The target is an immunoglobulin V-set domain-containing protein from Amniota, and the sequence shown may be one domain of it. The binder is a nanobody, a single antibody domain that grips mostly through three loops, CDR1, CDR2 and CDR3. Numbering runs sequentially along each chain as shown.

Target sequence: MYELVCFPTLGLYTVNAVYGDTITMPCRLEVPDGLMFGKWKYEMPNGSPVFIAFRSSTKKNVQYDDVPEYKDRLSLSENYTLSIKNARISDEKRFVCMLVTEDDVFEEPTIVKVFSK

Starting nanobody: QVQLQESGGGLVQAGGSLRLSCAASGRTDSIKFMGWFRQAPGKEREFVATILLKIDYTYYTDSVKGRFTISRDNAKNTVYLQMNSLKPDDTAVYYCAASVEVPGSFFEAEDYEYWGQGTQVTVSS

Structures and outcomes alike are computed, not measured: the binding effects may be plausible, but they are only predictions.

What does the site look like? Its strands offer a nonpolar patch, with target M36, F37 and F54 at its heart and V100 and V105 nearby. Charge surrounds it: target E102, D103 and D104 form an acidic edge, D65 and D66 another acidic spot, and K39 and K59 are basic. Target S56 and Q63 add polar groups.

How does the starting nanobody meet it? In CDR1, binder K32 pairs with target E102 and F33 covers target M36. In CDR2, binder K54 pairs with target D103, while L52, I55, Y57 and Y59 lie along the strands. In CDR3, binder V102, F106 and F107 meet the nonpolar patch, G104 bonds through its backbone to target S56, and E108 pairs with target K59. Binder K65, in the framework, pairs with target D65.

Each step below mutates the parent sequence, meaning the best design so far.

## Step 1: positions 103 and 106

Binder P103 grazes target T58, and F106 rests against target F37. Could you give your best estimate of whether P to R at position 103 with F to V at position 106 strengthens, weakens or preserves predicted binding?

Preserves it, by this estimate, and the parent sequence stays. R103 finds no steady contact. V106 shifts to target M36, while binder F107 leaves target Q63 and covers F37. One nonpolar contact seems to stand in for another, which may be why little changes.

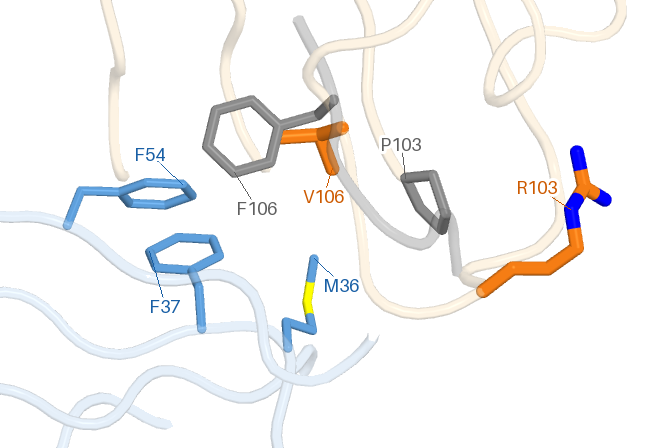
Close-up of F106V and P103R near target M36, F37 and F54, with the old side chains gray, the new ones orange and the target's residues blue. Dashes in these pictures mark polar contacts in a single prediction; the discussion ignores those that don't recur across predictions.

## Step 2: position 52

Binder L52, in CDR2, lies against target E102. What's the predicted binding verdict on L to W at position 52?

Unfavorable: weaker predicted binding, so the parent sequence stays. The model no longer settles on a reliable placement, which leaves no new contacts to read. Tryptophan is much bulkier than leucine, and the space here may not admit it.

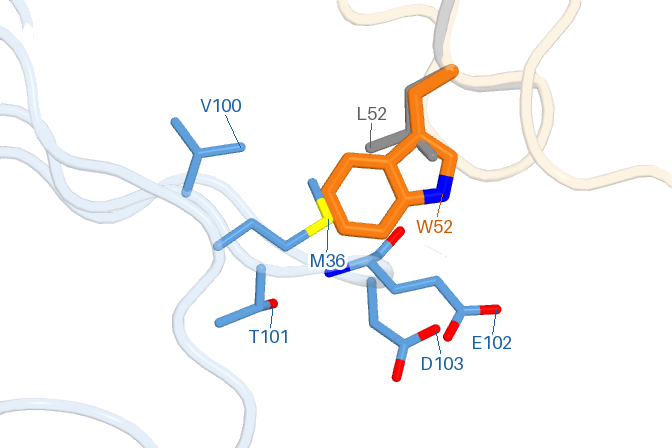
Close-up of L52W, laid onto the earlier design's pose, with target M36, V100, T101, E102 and D103.

## Step 3: position 105

Binder S105, in CDR3, lightly touches target S56, T58 and K59. Suppose someone swapped in G at position 105. Would that be an upgrade for predicted binding?

No, more of a wash, and the parent sequence stays. G105 has no steady contact of its own, though binder P103 now reaches target M36. The serine's touches were light, so there was probably little to lose.

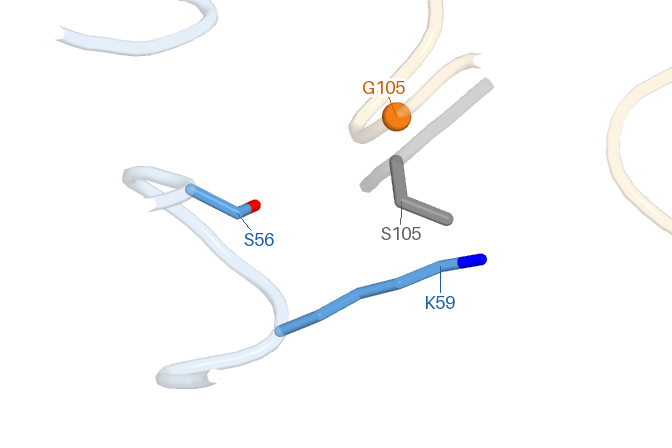
Close-up of S105G beside target S56 and K59.

## Step 4: positions 32, 33, 105 and 106

Four mutations arrive together: K to R at position 32, F to Y at 33, S to G at 105 and F to I at 106. The old K32 pairs with target E102, F33 covers target M36, S105 grazes S56, T58 and K59, and F106 meets F37. Choose one label for the predicted effect of the set: beneficial, detrimental or neutral.

Detrimental, and the parent sequence stays. The model loses its reliable placement, so the contacts cannot explain the result. S105G was neutral alone, which makes it an unlikely sole culprit, but nothing separates the other three.

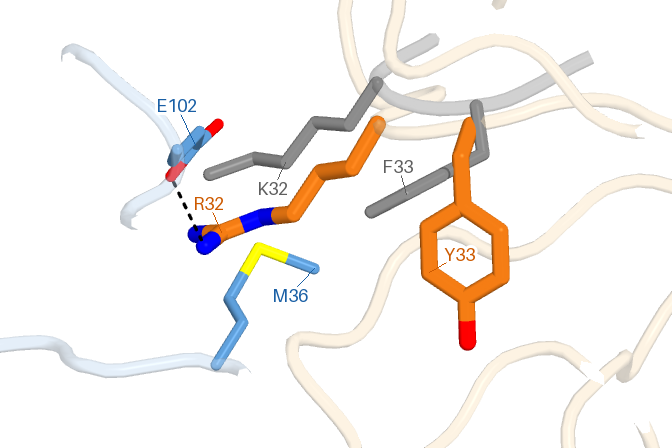
Close-up of K32R and F33Y near target M36 and E102.

## Step 5: positions 32, 105, 106 and 110

Now K to R at position 32 and S to G at 105 come with F to V at 106 and E to D at 110. The old K32 pairs with target E102, S105 grazes the S56 to K59 stretch, F106 covers F37, and E110 has no steady contact. Could I trouble you to assess whether this set makes a better or a worse binder, as predicted?

A worse binder, so the parent sequence stays. Again no dependable placement emerges. Both charge swaps keep their sign and the other two changes were harmless in earlier steps, so the cause remains unexplained.

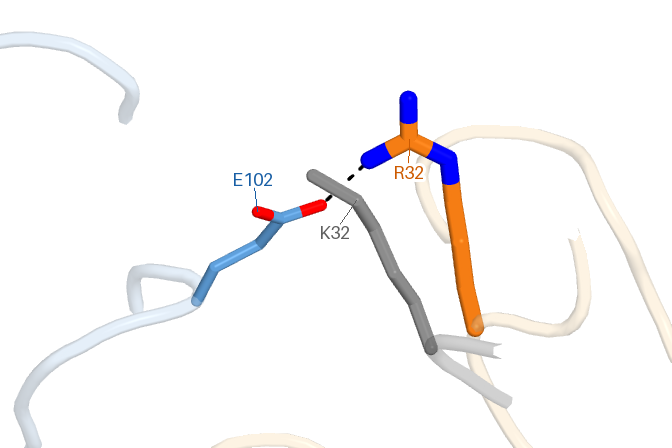
Close-up of K32R near target E102.

## Step 6: positions 59, 102, 106 and 107

The mutations are Y to M at position 59, V to P at 102, F to T at 106 and F to N at 107. The old Y59 lies on target K39, V102 on M36, F106 on F37, and F107 on F54 and Q63. Does the set render the binder less effective, by prediction, at binding the target?

No, more effective, and all four mutations join the parent sequence. P102 covers target M36 and T58, and T106 still meets F37, but M59 only skims K39 and N107 only skims Q63. Contacts look thinner overall, so they don't explain the gain, and no single mutation can claim it.

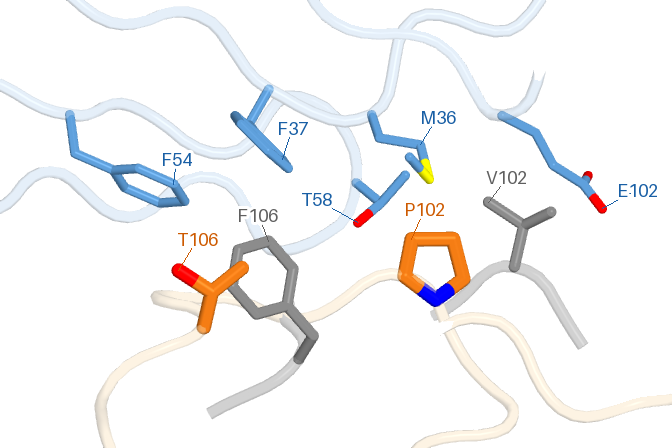
Close-up of V102P and F106T near target M36, F37, F54, T58 and E102.

## Step 7: positions 52, 103, 105 and 106

In the new parent sequence, L52 rests on target M36 and E102, P103 grazes S56, T58 and K59, S105 grazes F54 and Q63, and T106 lies on F37. Could you estimate whether L to Y at position 52, P to I at 103, S to T at 105 and T to M at 106 together strengthen, weaken or preserve predicted binding?

They weaken it, by a large margin, and the parent sequence stays. The placement is no longer dependable. A bulky aromatic at position 52 again coincides with a lost pose, which fits a shortage of room there, but the other three mutations share the suspicion.

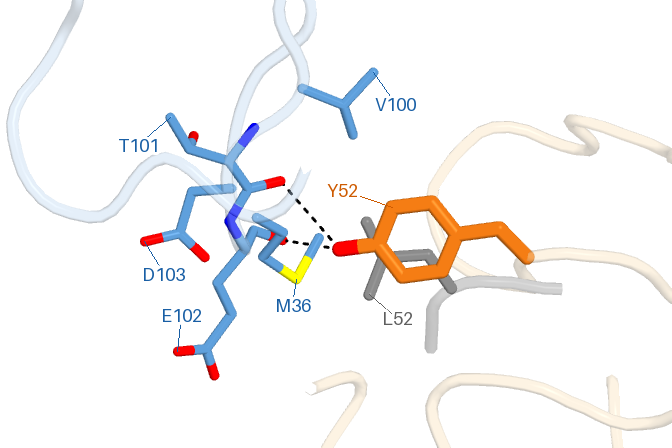
Close-up of L52Y with target M36, V100, T101, E102 and D103.

## Step 8: position 103

Binder P103 still only grazes target S56, T58 and K59. What's the predicted verdict on P to R at position 103, made alone?

Favorable: stronger predicted binding, and R103 joins the parent sequence. Being the only mutation, it earns the credit in this background. Yet R103 merely skims target M36. The larger changes are elsewhere: binder M59 now covers F37 and F54, and K65 pairs with D65, while L52 leaves E102. The benefit therefore looks indirect.

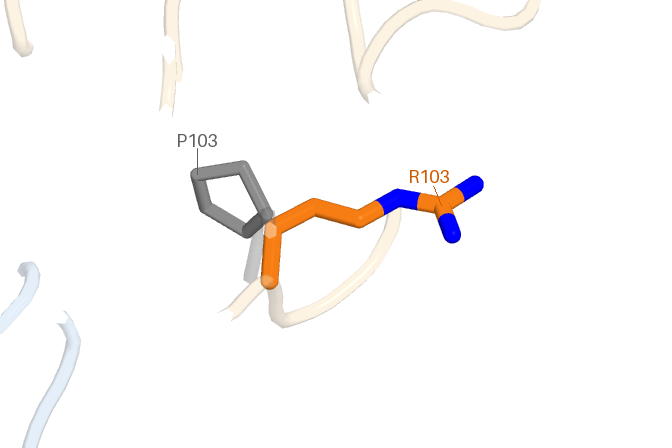
Close-up of P103R, with the old binder laid onto the new pose and no target residue near enough to be drawn.

## Step 9: positions 32 and 108

Binder K32 lies against target E102 and forms a salt bridge with it, while E108 only grazes K59 and Q63. Suppose someone swapped in K to R at position 32 and E to D at 108. Would that be an upgrade for predicted binding?

Yes, an upgrade, and both mutations join the parent sequence. R32 keeps the contact and the salt bridge with target E102. D108 now pairs with K59, and binder N107 rests on F54. Opposite charges meeting at target K59 may help, though the two mutations were not separated.

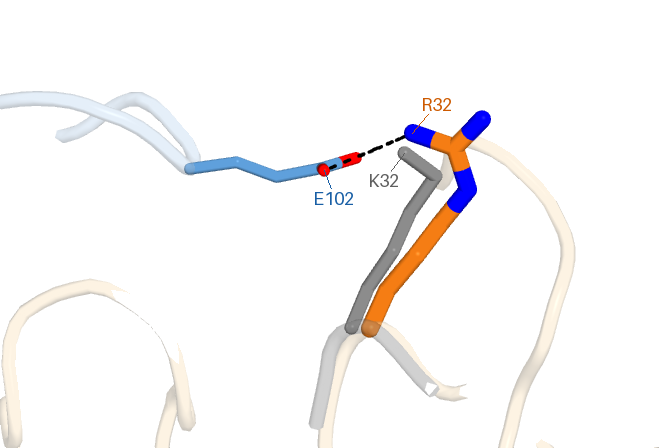
Close-up of K32R near target E102.

## Step 10: positions 56 and 101

Neither binder D56, in CDR2, nor E101, in CDR3, has a steady contact with the target. Choose one label for the predicted effect of D to G at position 56 with E to V at 101: beneficial, detrimental or neutral.

Neutral, and the parent sequence stays. The new residues touch nothing steadily either. Around them, binder P102 gains contact with target E102 and D108 with K59, while G104 loses its backbone hydrogen bond to S56 and S105 its hydrogen bond to K59. These shifts may roughly cancel.

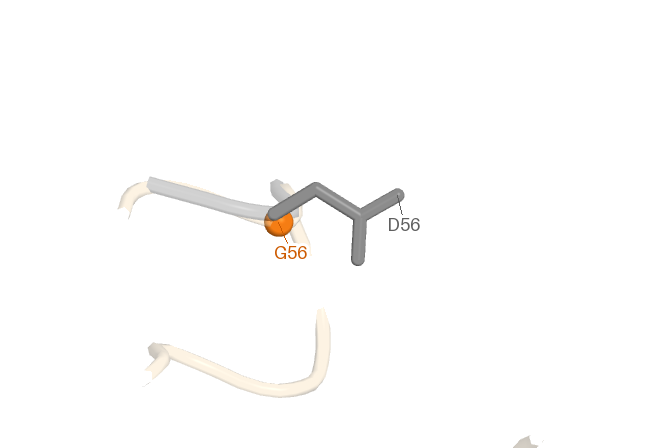
Close-up of D56G, with no target residue near enough to be drawn.

## Step 11: positions 33, 55, 104 and 107

Here F becomes N at position 33, I becomes H at 55, G becomes I at 104 and N becomes R at 107. The old F33 covers target M36; I55 lies along E102, D103 and D104; G104 bonds through its backbone to S56; N107 rests on F54 and hydrogen-bonds to Q63. Does this set turn the design into a better or a worse binder, as predicted?

A much worse one, so the parent sequence stays. No reliable placement survives. Polar asparagine is a poor match for nonpolar target M36, which may contribute, but all four positions were in use and the blame cannot be divided.

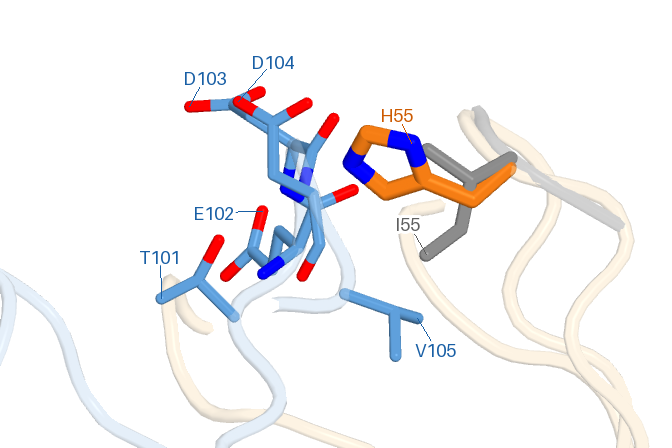
Close-up of I55H, laid onto the earlier design's pose, with target T101, E102, D103, D104 and V105.

## Step 12: positions 52, 103, 104 and 106

The set is L to T at position 52, R back to P at 103, G to E at 104 and T to V at 106. The old L52 rests on target M36, which R103 skims; G104 bonds through its backbone to S56; T106 skims M36 and F37. Does the set make the binder less effective, by prediction?

Yes, far less effective, and the parent sequence stays. V106 sits more firmly on target F37, but T52 only skims M36 and E104 only skims S56. Both polar links to target K59, from binder S105 and D108, disappear. Losing that charge pairing may matter, though the set hides which mutation is responsible.

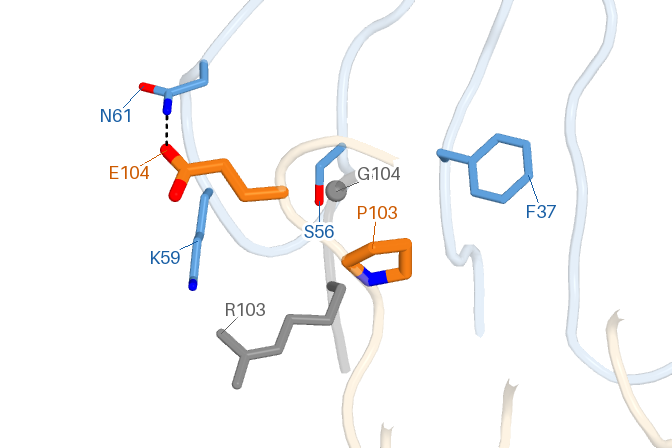
Close-up of G104E and R103P, with the old binder laid onto the new pose, near target F37, S56, K59 and N61.

## Step 13: positions 33, 102, 105 and 113

Binder F33 covers target M36, P102 skims E102, S105 hydrogen-bonds to K59, and E113 has no steady contact. Would you estimate that F to Y at position 33, P to L at 102, S to G at 105 and E to D at 113 strengthen, weaken or preserve predicted binding?

They preserve it, by this estimate, and the parent sequence stays. Y33 still covers target M36, L102 reaches M36 and E102, and G105 skims several neighbors without the bond to K59. Tyrosine keeps an aromatic ring, which may be why position 33 tolerates it here.

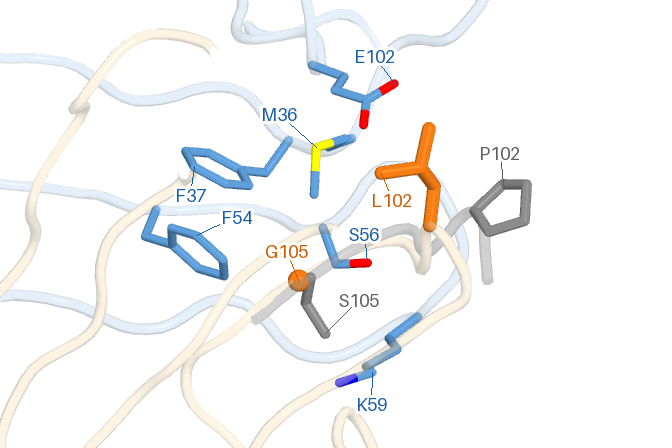
Close-up of S105G and P102L near target M36, F37, F54, S56, K59 and E102.

## Step 14: positions 102 and 107

Binder P102 skims target E102, while N107 rests on F54 and hydrogen-bonds to Q63. What's the predicted verdict on P to K at position 102 with N to L at 107?

Unfavorable: weaker predicted binding, so the parent sequence stays. K102 finds no steady contact, despite the acid nearby. L107 keeps target F54 but loses the hydrogen bond to Q63, as expected of a nonpolar side chain. Binder E110 gains a salt bridge with K59, yet G104 loses its backbone bond to S56. The pair leaves the cause open.

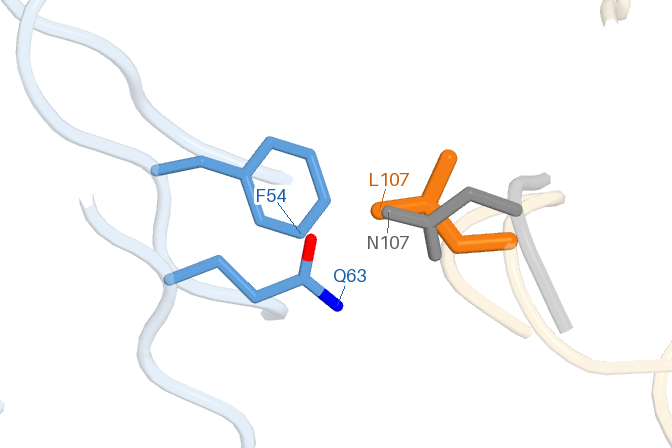
Close-up of N107L near target F54 and Q63.

## Step 15: positions 32, 33, 104 and 107

Suppose someone swapped in four aromatics: R to Y at position 32, F to W at 33, G to Y at 104 and N to F at 107. The old R32 pairs with target E102, F33 covers M36, G104 bonds through its backbone to S56, and N107 touches F54 and hydrogen-bonds to Q63. Would that be an upgrade for predicted binding?

No, a large downgrade, and the parent sequence stays. W33 covers target M36 and F37, and F107 covers F54 and Q63, but Y32 has no salt bridge and the bonds from positions 104 and 107 are gone. Extra nonpolar contact apparently doesn't repay the lost polar links, though the four remain unseparated.

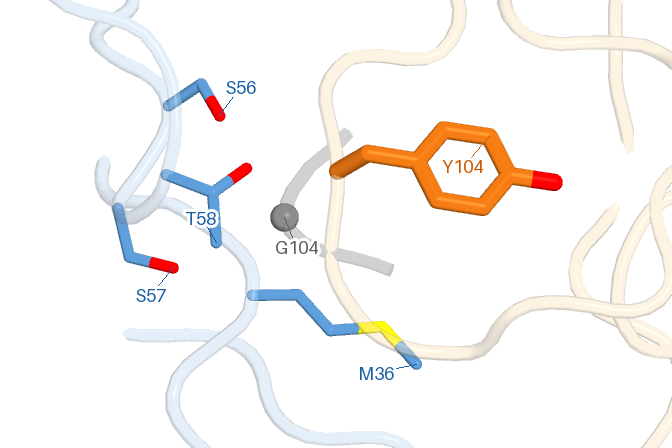
Close-up of G104Y near target M36, S56, S57 and T58.

## Step 16: positions 33, 59, 105 and 108

The mutations are F to Y at position 33, M to Y at 59, S to G at 105 and D to E at 108. The old F33 covers target M36, M59 spans F37, K39 and F54, S105 hydrogen-bonds to K59, and D108 forms a salt bridge with K59. Which label suits the predicted effect: beneficial, detrimental or neutral?

Detrimental, strongly so, and the parent sequence stays. Y33 still covers target M36, but Y59 gives up F37, and E108 touches K59 without the salt bridge. F33Y and S105G both belonged to a neutral set in step 13, so suspicion falls on M59Y and D108E, without settling between them.

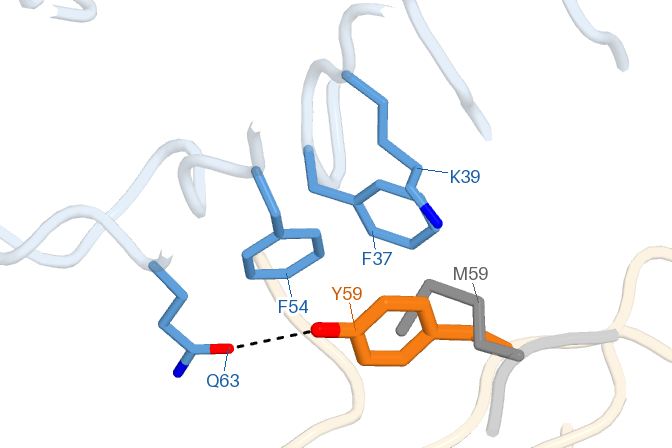
Close-up of M59Y near target F37, K39, F54 and Q63.

## Step 17: positions 32 and 108

Two charged residues are replaced: R to Y at position 32, where the arginine pairs with target E102, and D to W at 108, where the aspartate pairs with K59. Could I trouble you to assess whether this makes a better or a worse binder, as predicted?

A much worse binder, so the parent sequence stays. Y32 still lies on target E102, and W108 covers K59 and N61, but both salt bridges are gone. Uncharged aromatics cannot replace those charge pairs, a likely reason for the loss, though the share of each is unknown.

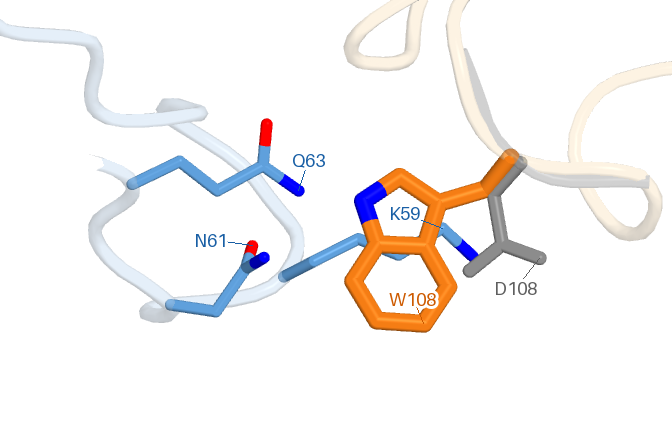
Close-up of D108W near target K59, N61 and Q63.

## Step 18: positions 100, 101, 105 and 112

All four positions are in CDR3: V to T at 100, E to V at 101, S to G at 105 and Y to F at 112. Only S105 has a steady contact, a hydrogen bond to target K59. Does the set render the binder less effective, by prediction, at binding the target?

No, more effective, and all four mutations join the parent sequence. G105 now bonds through its backbone to target S56, replacing G104 in that role. Binder E110 forms a salt bridge with K59, and D108 and P102 touch K59 and E102. The added charge pairing may help, but the gain belongs to the set.

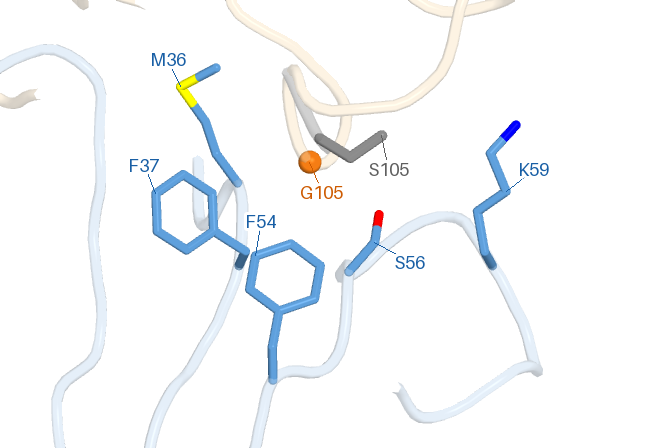
Close-up of S105G near target M36, F37, F54, S56 and K59.

## What does this target want from a binder?

The design from step 18 is the best overall, and its predicted binding is far stronger than that of the starting nanobody.

Final nanobody: QVQLQESGGGLVQAGGSLRLSCAASGRTDSIRFMGWFRQAPGKEREFVATILLKIDYTMYTDSVKGRFTISRDNAKNTVYLQMNSLKPDDTAVYYCAASTVPRGGTNDAEDFEYWGQGTQVTVSS

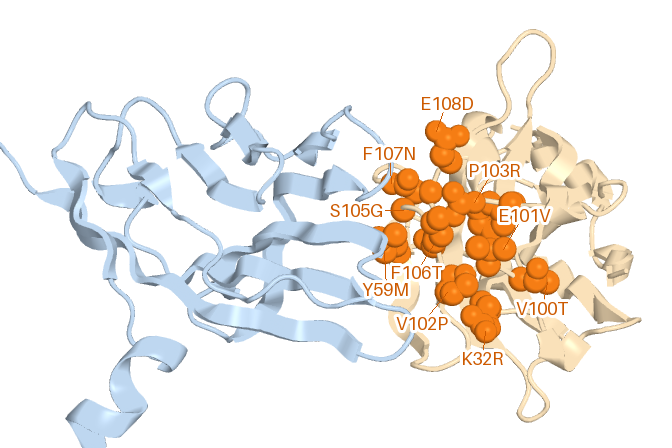
The whole final complex, with the target pale blue, the binder pale orange and the side chains that differ from the start shown as orange spheres.

Which positions carry the interface? The predictions favor positive side chains facing the acidic edge: R32 toward target E102 and K54 toward D103, with K65 meeting D65. They favor a negative side chain at position 108 facing target K59, with aspartate in the best design. Positions 54 and 65 were never varied, so their value is inferred from contacts alone.

What suits the nonpolar patch? An aromatic at position 33 covers target M36; tyrosine was tolerated in one set, while asparagine and tryptophan appeared only in failing ones. Leucine is the safest choice at 52, since tryptophan failed alone and tyrosine and threonine failed in company. Methionine at 59 reaches target F37, K39 and F54.

What of the rest of CDR3? Asparagine at 107 can touch target F54 and bond to Q63. Arginine at 103 helped when tested alone, and glycine at 105 is at least tolerated. Avoid trading charged or hydrogen-bonding residues for bulky aromatics, and treat lessons from grouped mutations as provisional.